# Substitutions in a nanobody against catabolite repression HPr

Our target is catabolite repression HPr from Eubacteriales, a small bacterial protein of the HPr family. The site in question spans helices, neighbouring strands and a connecting loop, and offers both polar and hydrophobic side chains.

The target sequence is: MISREMEIKIPSGLDPSTIALFIQIASQYDSSVYVEVKNKKVNAKSIMGMMTLGVPAGGKINVIAKGDDETKAIEHIGKYLNNDLAH

The starting binder, a 121-residue nanobody, is: QVQLQESGGGLVQAGGSLRLSCAASRSLDDFVLVNWYRQPPGMQRELVATIIVFGVINYADSVKGRFTISRDRARNTVYLQMNSLKPEDTGVYYCNARLDTPDPDAKNKYWGQGTQVTVSS

Co-folded model of the target and the binder:
């Protein structure tokens, strides 16, 4: 199990489009993935859960992955939230 | 409970086209995403295309510009239009769908049985 704090460097923060791509990335991995903000912990593969978060650009979240591919999941999500995908 | 049924596979010459269908037993609006995967002979299953909530679409680099994923909500069906087919596209094509659930451990991932696509040179 890996837990990592990440800053949202995507300019729009966690808006609906950003959440959709987050879910797609998380869903590529068999590991369970959670996003935790303060005392909220939601399934990163769930639109219902992820839409409750509303984290702006510059906000911080804790991403938790548990499974055989947990390291790959955390690294991919980290690059996405760091706005490092597709230049 | 979800049932997914693929159809539209077959034998086609290189450069040809096929349209695959994935018929779902329930509303497409219940899914977070629907994927097309393929398994080439003797190789691992690989992701080909995804249609996600809010109409977001993603493709594998190897099929961009040749394949188009789409959906028909009235028929509860997702399509994969495959153009400019190459022998390397040969394999069993599977659709896969994920229901939305707050519990990551709940069964929410469903697979079809697959449809064979063979592209001859």
């Amino acid at each position: 199990m890996i837990s990592r704090e990440m800053e949202i460097k995507i300019p729009s923060g966690l808006d609906p489009s950003t959440i959709a791509l987050f879910i797609q990335i998380a869903s590529q991995y068999d590991s369970s993935v959670y996003v935790e903000v303060k005392n909220k912990k939601v399934n990163a593969k769930s639109i219902m859960g992820m839409m409750t978060l509303g984290v702006p650009a510059g906000g911080k979240i804790n991403v938790i992955a548990k499974g055989d591919d947990e390291t790959k999941a955390i690294e991919h999500i980290g690059k996405y939230l760091n706005n490092d995908l597709a230049h | 409970q979800v049932q997914l049924q693929e159809s539209g596979g077959g034998l086609v010459q290189a450069g040809g086209s096929l349209r695959l269908s994935c018929a779902a037993s329930r509303s497409l609006d219940d899914f977070v995403l629907v994927n097309w995967y393929r398994q080439p002979p003797g190789m691992q299953r690989e992701l080909v295309a995804t249609i996600i909530v809010f109409g977001v679409i993603n493709y594998a680099d190897s099929v961009k510009g040749r394949f188009t994923i789409s959906r028909d909500r009235a028929r509860n069906t997702v399509y994969l239009q495959m153009n400019s087919l190459k022998p390397e596209d040969t394999g069993v094509y599977y659709c896969n769908a994920r229901l939305d659930t707050p519990d990551p451990d709940a069964k929410n991932k469903y697979w079809g049985q697959g449809t064979q696509v063979t592209v001859s040179s």

Residues are numbered sequentially along each chain, without an antibody numbering scheme. Every structure and outcome here is computed, and none has been confirmed by experiment. Each variant is compared with the parent sequence, meaning the best design so far. The starting binder has no reliably predicted position on the target.

## L33T

Is L33T, in CDR1, likely to hurt the interaction with the target? Yes, it is predicted to. Threonine is smaller and more polar than leucine, but neither version docks convincingly, so contacts cannot explain the drop.

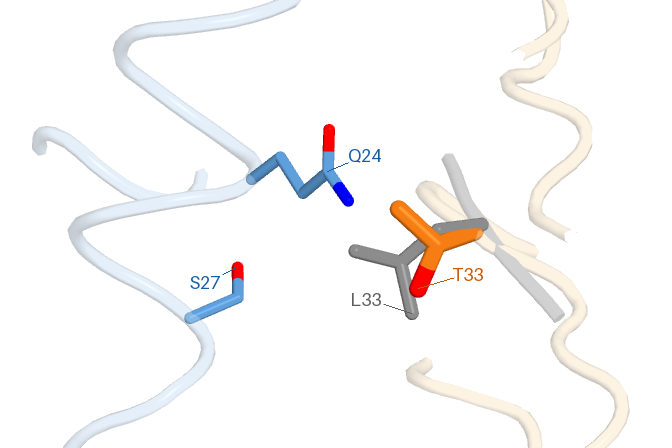
L33T near target Gln24 and Ser27, with the old side chain gray, the new one orange and target residues blue, as in all close-ups. Only one of the repeated predictions is pictured each time, with dashes for its possible hydrogen bonds; only those that persist from model to model count as bonds in the text.

## I52W+D100M

Does I52W+D100M damage the interface? Yes, predicted binding suffers. The pair adds bulk to CDR2 and removes a charge from CDR3. With both complexes uncertain, we cannot blame either substitution in particular.

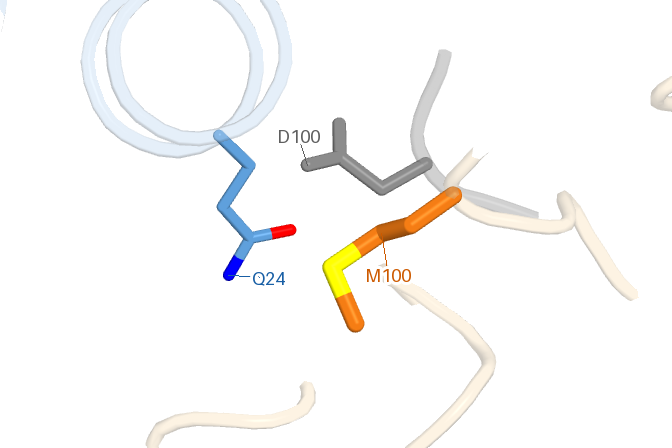
D100M near target Gln24, with the old binder laid onto the new pose.

## V56A

Would V56A make the binder better? Probably not; the prediction looks worse. Alanine trims hydrophobic surface from CDR2, but again there are no dependable contacts to interpret. The starting design remains the parent sequence.

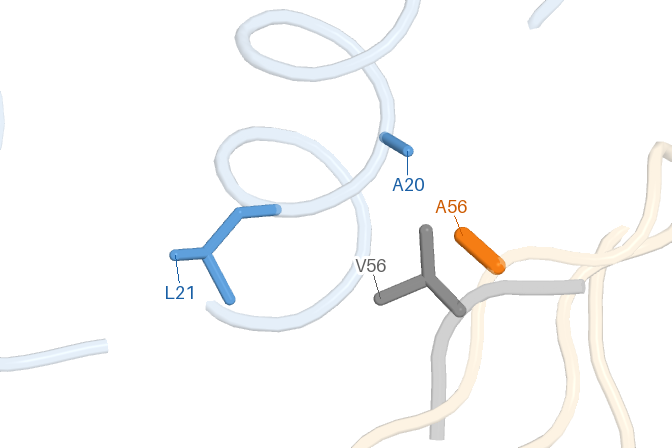
V56A near target Ala20 and Leu21.

## T101S

If the binder carried T101S, would its binding get stronger? Yes, it is predicted to get much stronger. A well-defined complex appears, in which the backbone of binder Ser101 hydrogen-bonds to target Asn43. Serine keeps threonine's hydroxyl and drops its methyl branch, which may let CDR3 settle into a suitable shape. This variant becomes the parent sequence.

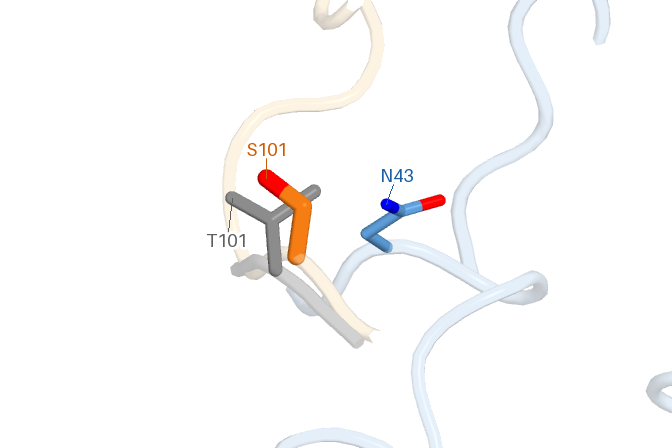
T101S beside target Asn43.

## L33F+P102I

Should we expect L33F+P102I to hurt the interaction? Yes, the predicted loss is large. In the parent sequence, binder Leu33 rests against target Gln24, while binder Pro102 grazes target Asn43 and Ser46. The variant has no reliable placement. Phenylalanine may crowd the helix, or losing proline may loosen CDR3; the pair cannot tell us which.

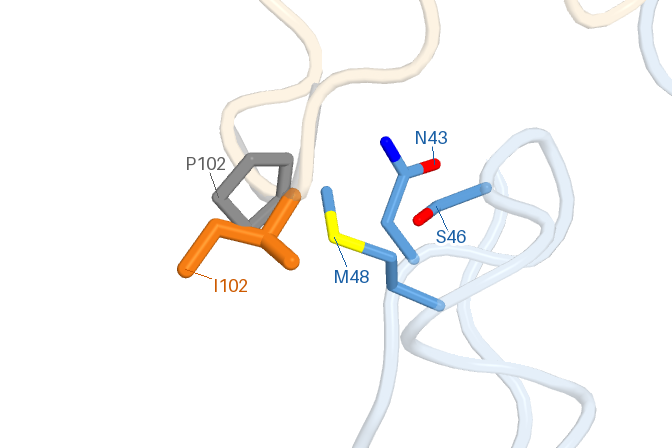
P102I near target Asn43, Ser46 and Met48.

## I52K

Does I52K damage the interface? Yes, modelled binding suffers badly. Binder Ile52 lies against Ala20 and Gln24 on a target helix, and with lysine the complex becomes uncertain. A charged group probably pays heavily for shedding water at this close contact.

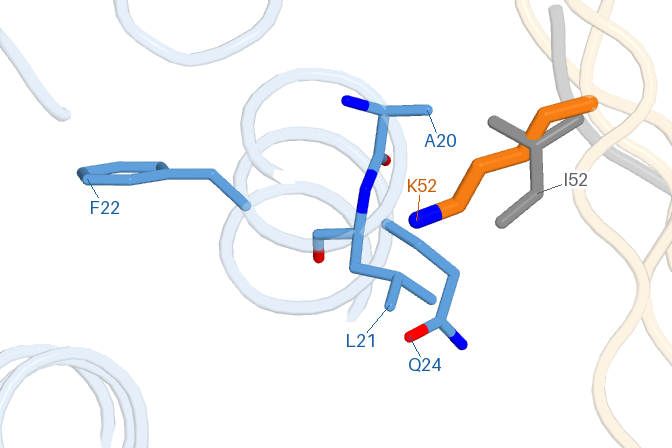
I52K near target Ala20, Leu21, Phe22 and Gln24, with the variant laid onto the earlier design's pose.

## I52E

Would I52E make the binder better? Probably not; it looks far worse in the prediction. Glutamate also replaces the contact with target Ala20 and Gln24 with an uncertain complex. Since both charges fare badly, the likely requirement is a nonpolar side chain.

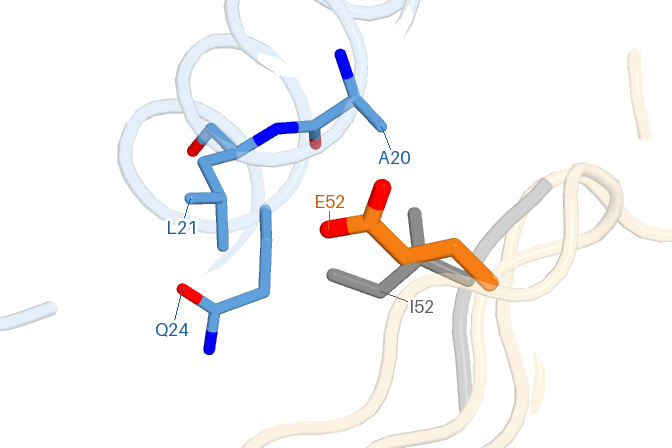
I52E near target Ala20, Leu21 and Gln24, with the variant laid onto the earlier design's pose.

## P104E

With P104E, would binding get stronger? No, it is expected to weaken instead. Binder Pro104, in CDR3, sits against target Tyr34 and Asn43. Glutamate contacts target Ser32 and Lys45 instead, forming a salt bridge with the lysine, while binder Arg98 loses its hydrogen bond to target Ser27. An exposed salt bridge apparently does not repay the lost contacts and proline's rigidity.

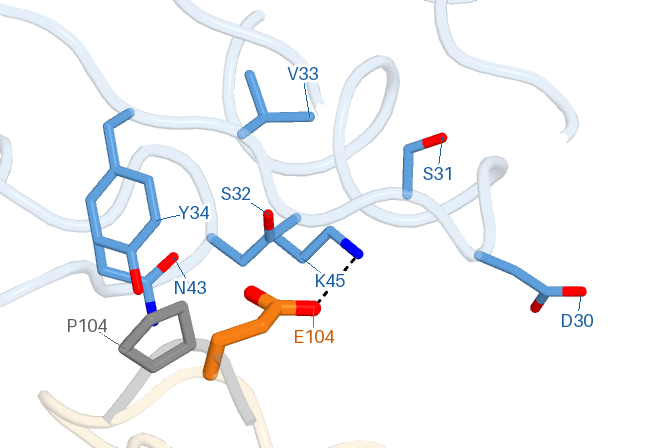
P104E among target residues including Ser32, Tyr34, Asn43 and Lys45.

## T50A

Is T50A likely to hurt the interaction? No, it is predicted to help greatly. Both side chains at this CDR2 position touch target Gln24, so the gains lie nearby. Binder Asn35 and Asn58 now hydrogen-bond to Gln24, and Asn58 also meets target Leu21. The smaller alanine seems to make room for these partners to engage. We carry T50A forward with T101S.

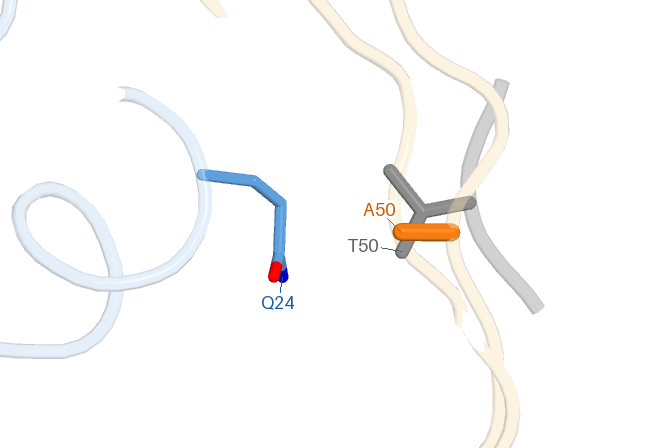
T50A beside target Gln24.

## I52Q+P104R

Does I52Q+P104R damage the interface? Yes, computed binding suffers severely. Binder Ile52 now covers target Ala20, Leu21 and Gln24, and binder Pro104 still meets target Tyr34 and Asn43. With both replaced, no convincing complex remains. Each position has already responded poorly to a polar substitution, so either could be responsible.

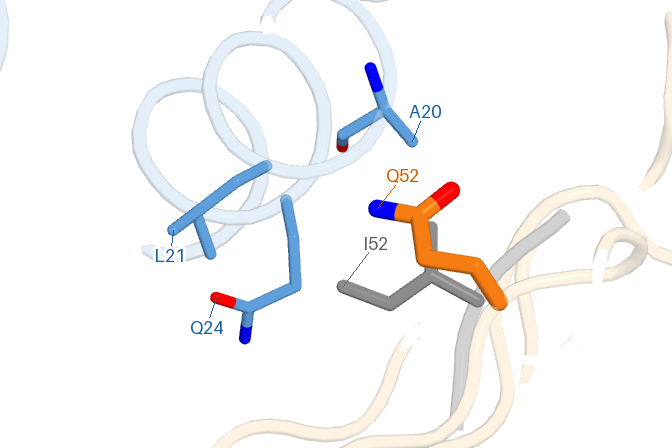
I52Q near target Ala20, Leu21 and Gln24, with the variant laid onto the earlier design's pose.

## R98F

Would R98F make the binder better? Probably not; the modelled result is much worse. Binder Arg98, in CDR3, lies along target Lys45 and hydrogen-bonds to its backbone. Phenylalanine touches target Ser27 instead and cannot donate that bond. Arginine's reach and hydrogen bonding appear valuable even beside another positive residue.

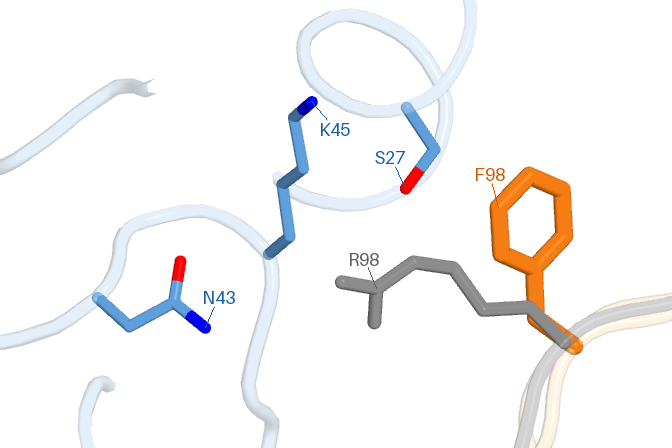
R98F near target Ser27, Asn43 and Lys45.

## D103N

If the binder carried D103N, would it bind more strongly? No, predicted binding stays about the same. Aspartate and asparagine alike only brush target Asn43, suggesting that charge matters little at this CDR3 position. Binder Ser101 gains a backbone hydrogen bond to target Ser46, and binder Pro102 reaches target Met48, yet these bring no clear benefit. The parent sequence stands.

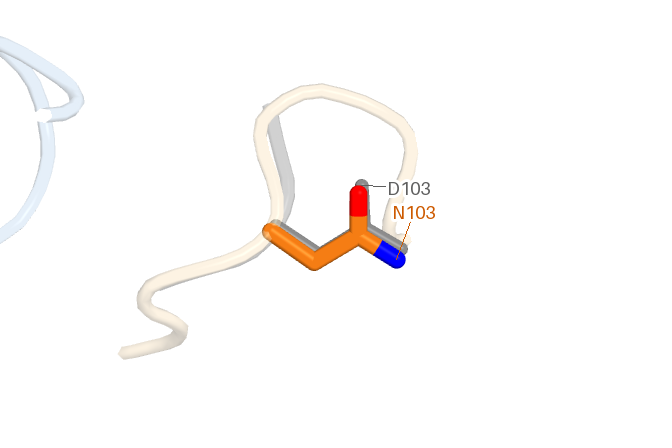
D103N, with no target residue close enough to be drawn.

## A50P

Is A50P likely to hurt the interaction? Yes, the prediction falls sharply. Proline still touches target Gln24, but binder Asn35 loses its hydrogen bond to that residue, and binder Ile52 and Asn58 lose contact with target Leu21. Proline lacks a backbone NH and restricts the chain, so it may distort the strand leading into the CDR2 loop.

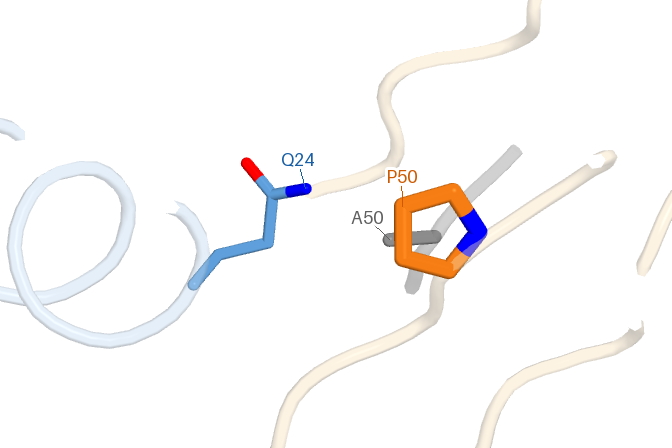
A50P beside target Gln24.

## D100G

Does D100G damage the interface? Yes, binding is predicted to suffer greatly. Binder Asp100 nestles against target Ser46 and Ile47, hydrogen-bonding to Ser46 and to the backbone of target Ile47 and Met48. A carboxylate suits the start of a helix like this one, where backbone NH groups lack partners. Glycine removes that probable anchor, and the complex becomes uncertain.

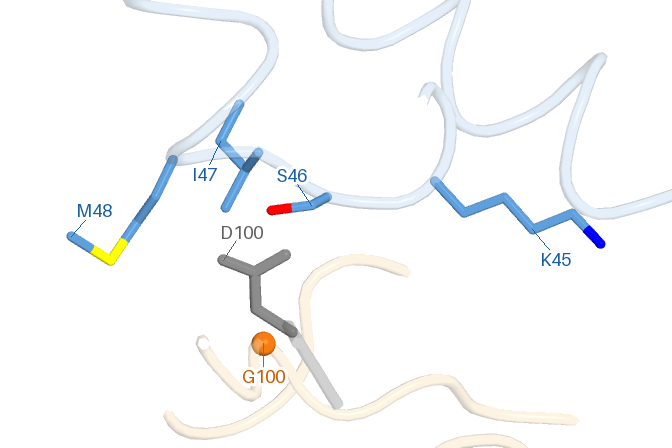
D100G near target Lys45, Ser46, Ile47 and Met48.

## D100E+K109V

Would D100E+K109V make the binder better? Probably, yes; the prediction improves. Binder Glu100 keeps the hydrogen bonds aspartate made, and its longer side chain also lies against target Met48. Further along CDR3, binder Lys109 gives up a salt bridge to target Asp30, and valine makes no lasting contact. The added packing is a plausible cause, but neither substitution is tested alone. Both enter the parent sequence.

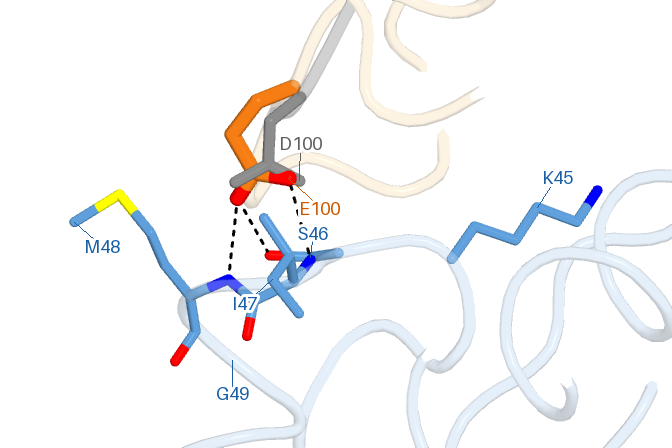
D100E near target Lys45, Ser46, Ile47, Met48 and Gly49.

## L33T

If the present parent sequence carried L33T, would binding get stronger? No, it is expected to stay about the same. Binder Leu33 rests against target Ile23 and Gln24, whereas threonine only skims Gln24, so that packing seems dispensable here. The same substitution looked harmful in the poorly docked starting design, a reminder that outcomes depend on background. Leucine stays.

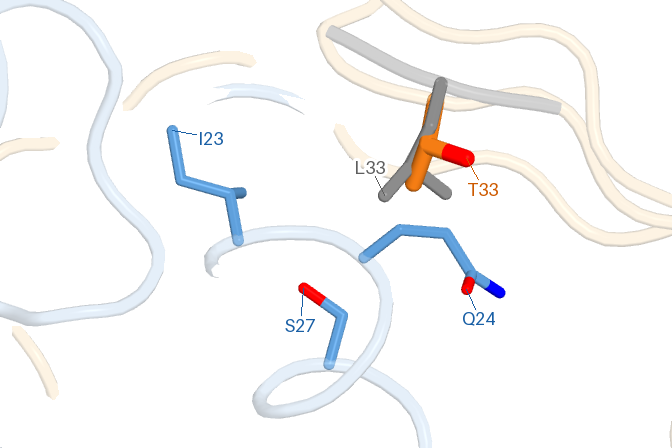
L33T near target Ile23, Gln24 and Ser27.

## The resulting design

The best design overall carries T50A+D100E+T101S+K109V. It is predicted to bind far better than the start, with a confidently modelled interface.

Its sequence is: QVQLQESGGGLVQAGGSLRLSCAASRSLDDFVLVNWYRQPPGMQRELVAAIIVFGVINYADSVKGRFTISRDRARNTVYLQMNSLKPEDTGVYYCNARLESPDPDAKNVYWGQGTQVTVSS

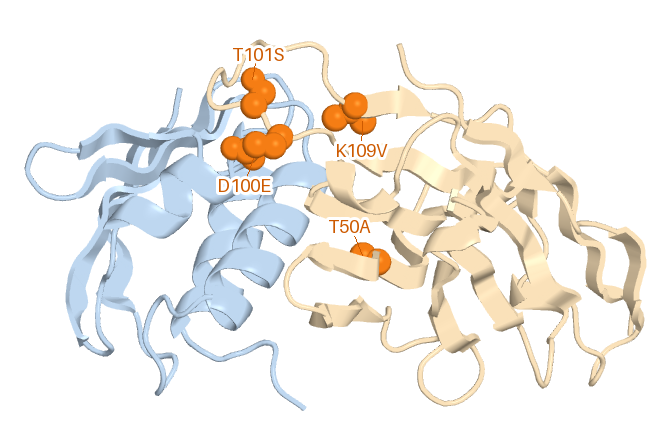
The whole final complex, with the target pale blue, the binder pale orange and side chains that differ from the start as orange spheres.

## What does this target want from a binder?

Along the target helix bearing Ala20, Leu21 and Gln24, the predictions favor hydrophobic isoleucine at binder position 52 and a small alanine at 50, leaving binder Asn35 and Asn58 to hydrogen-bond to Gln24. Binder Phe54 and Val56 extend the nonpolar contact, reaching target Pro16, Ile47 and Met51, and target Ser17 and Ala20, respectively, though neither is varied in a well-defined complex.

In CDR3, they favor a carboxylate at binder position 100, facing target Ser46 and the backbone of Ile47 and Met48. They also favor serine over threonine at 101, arginine at 98 beside target Lys45, and proline at 104 against target Tyr34. Binder positions 33 and 103 tolerate threonine and asparagine, respectively, once the complex is established.

The predictions argue against charge at binder position 52, proline at 50, phenylalanine at 98 and glycine at 100. Nor do they reward salt bridges for their own sake: one variant gains a salt bridge and fares worse, while another gives one up and fares better.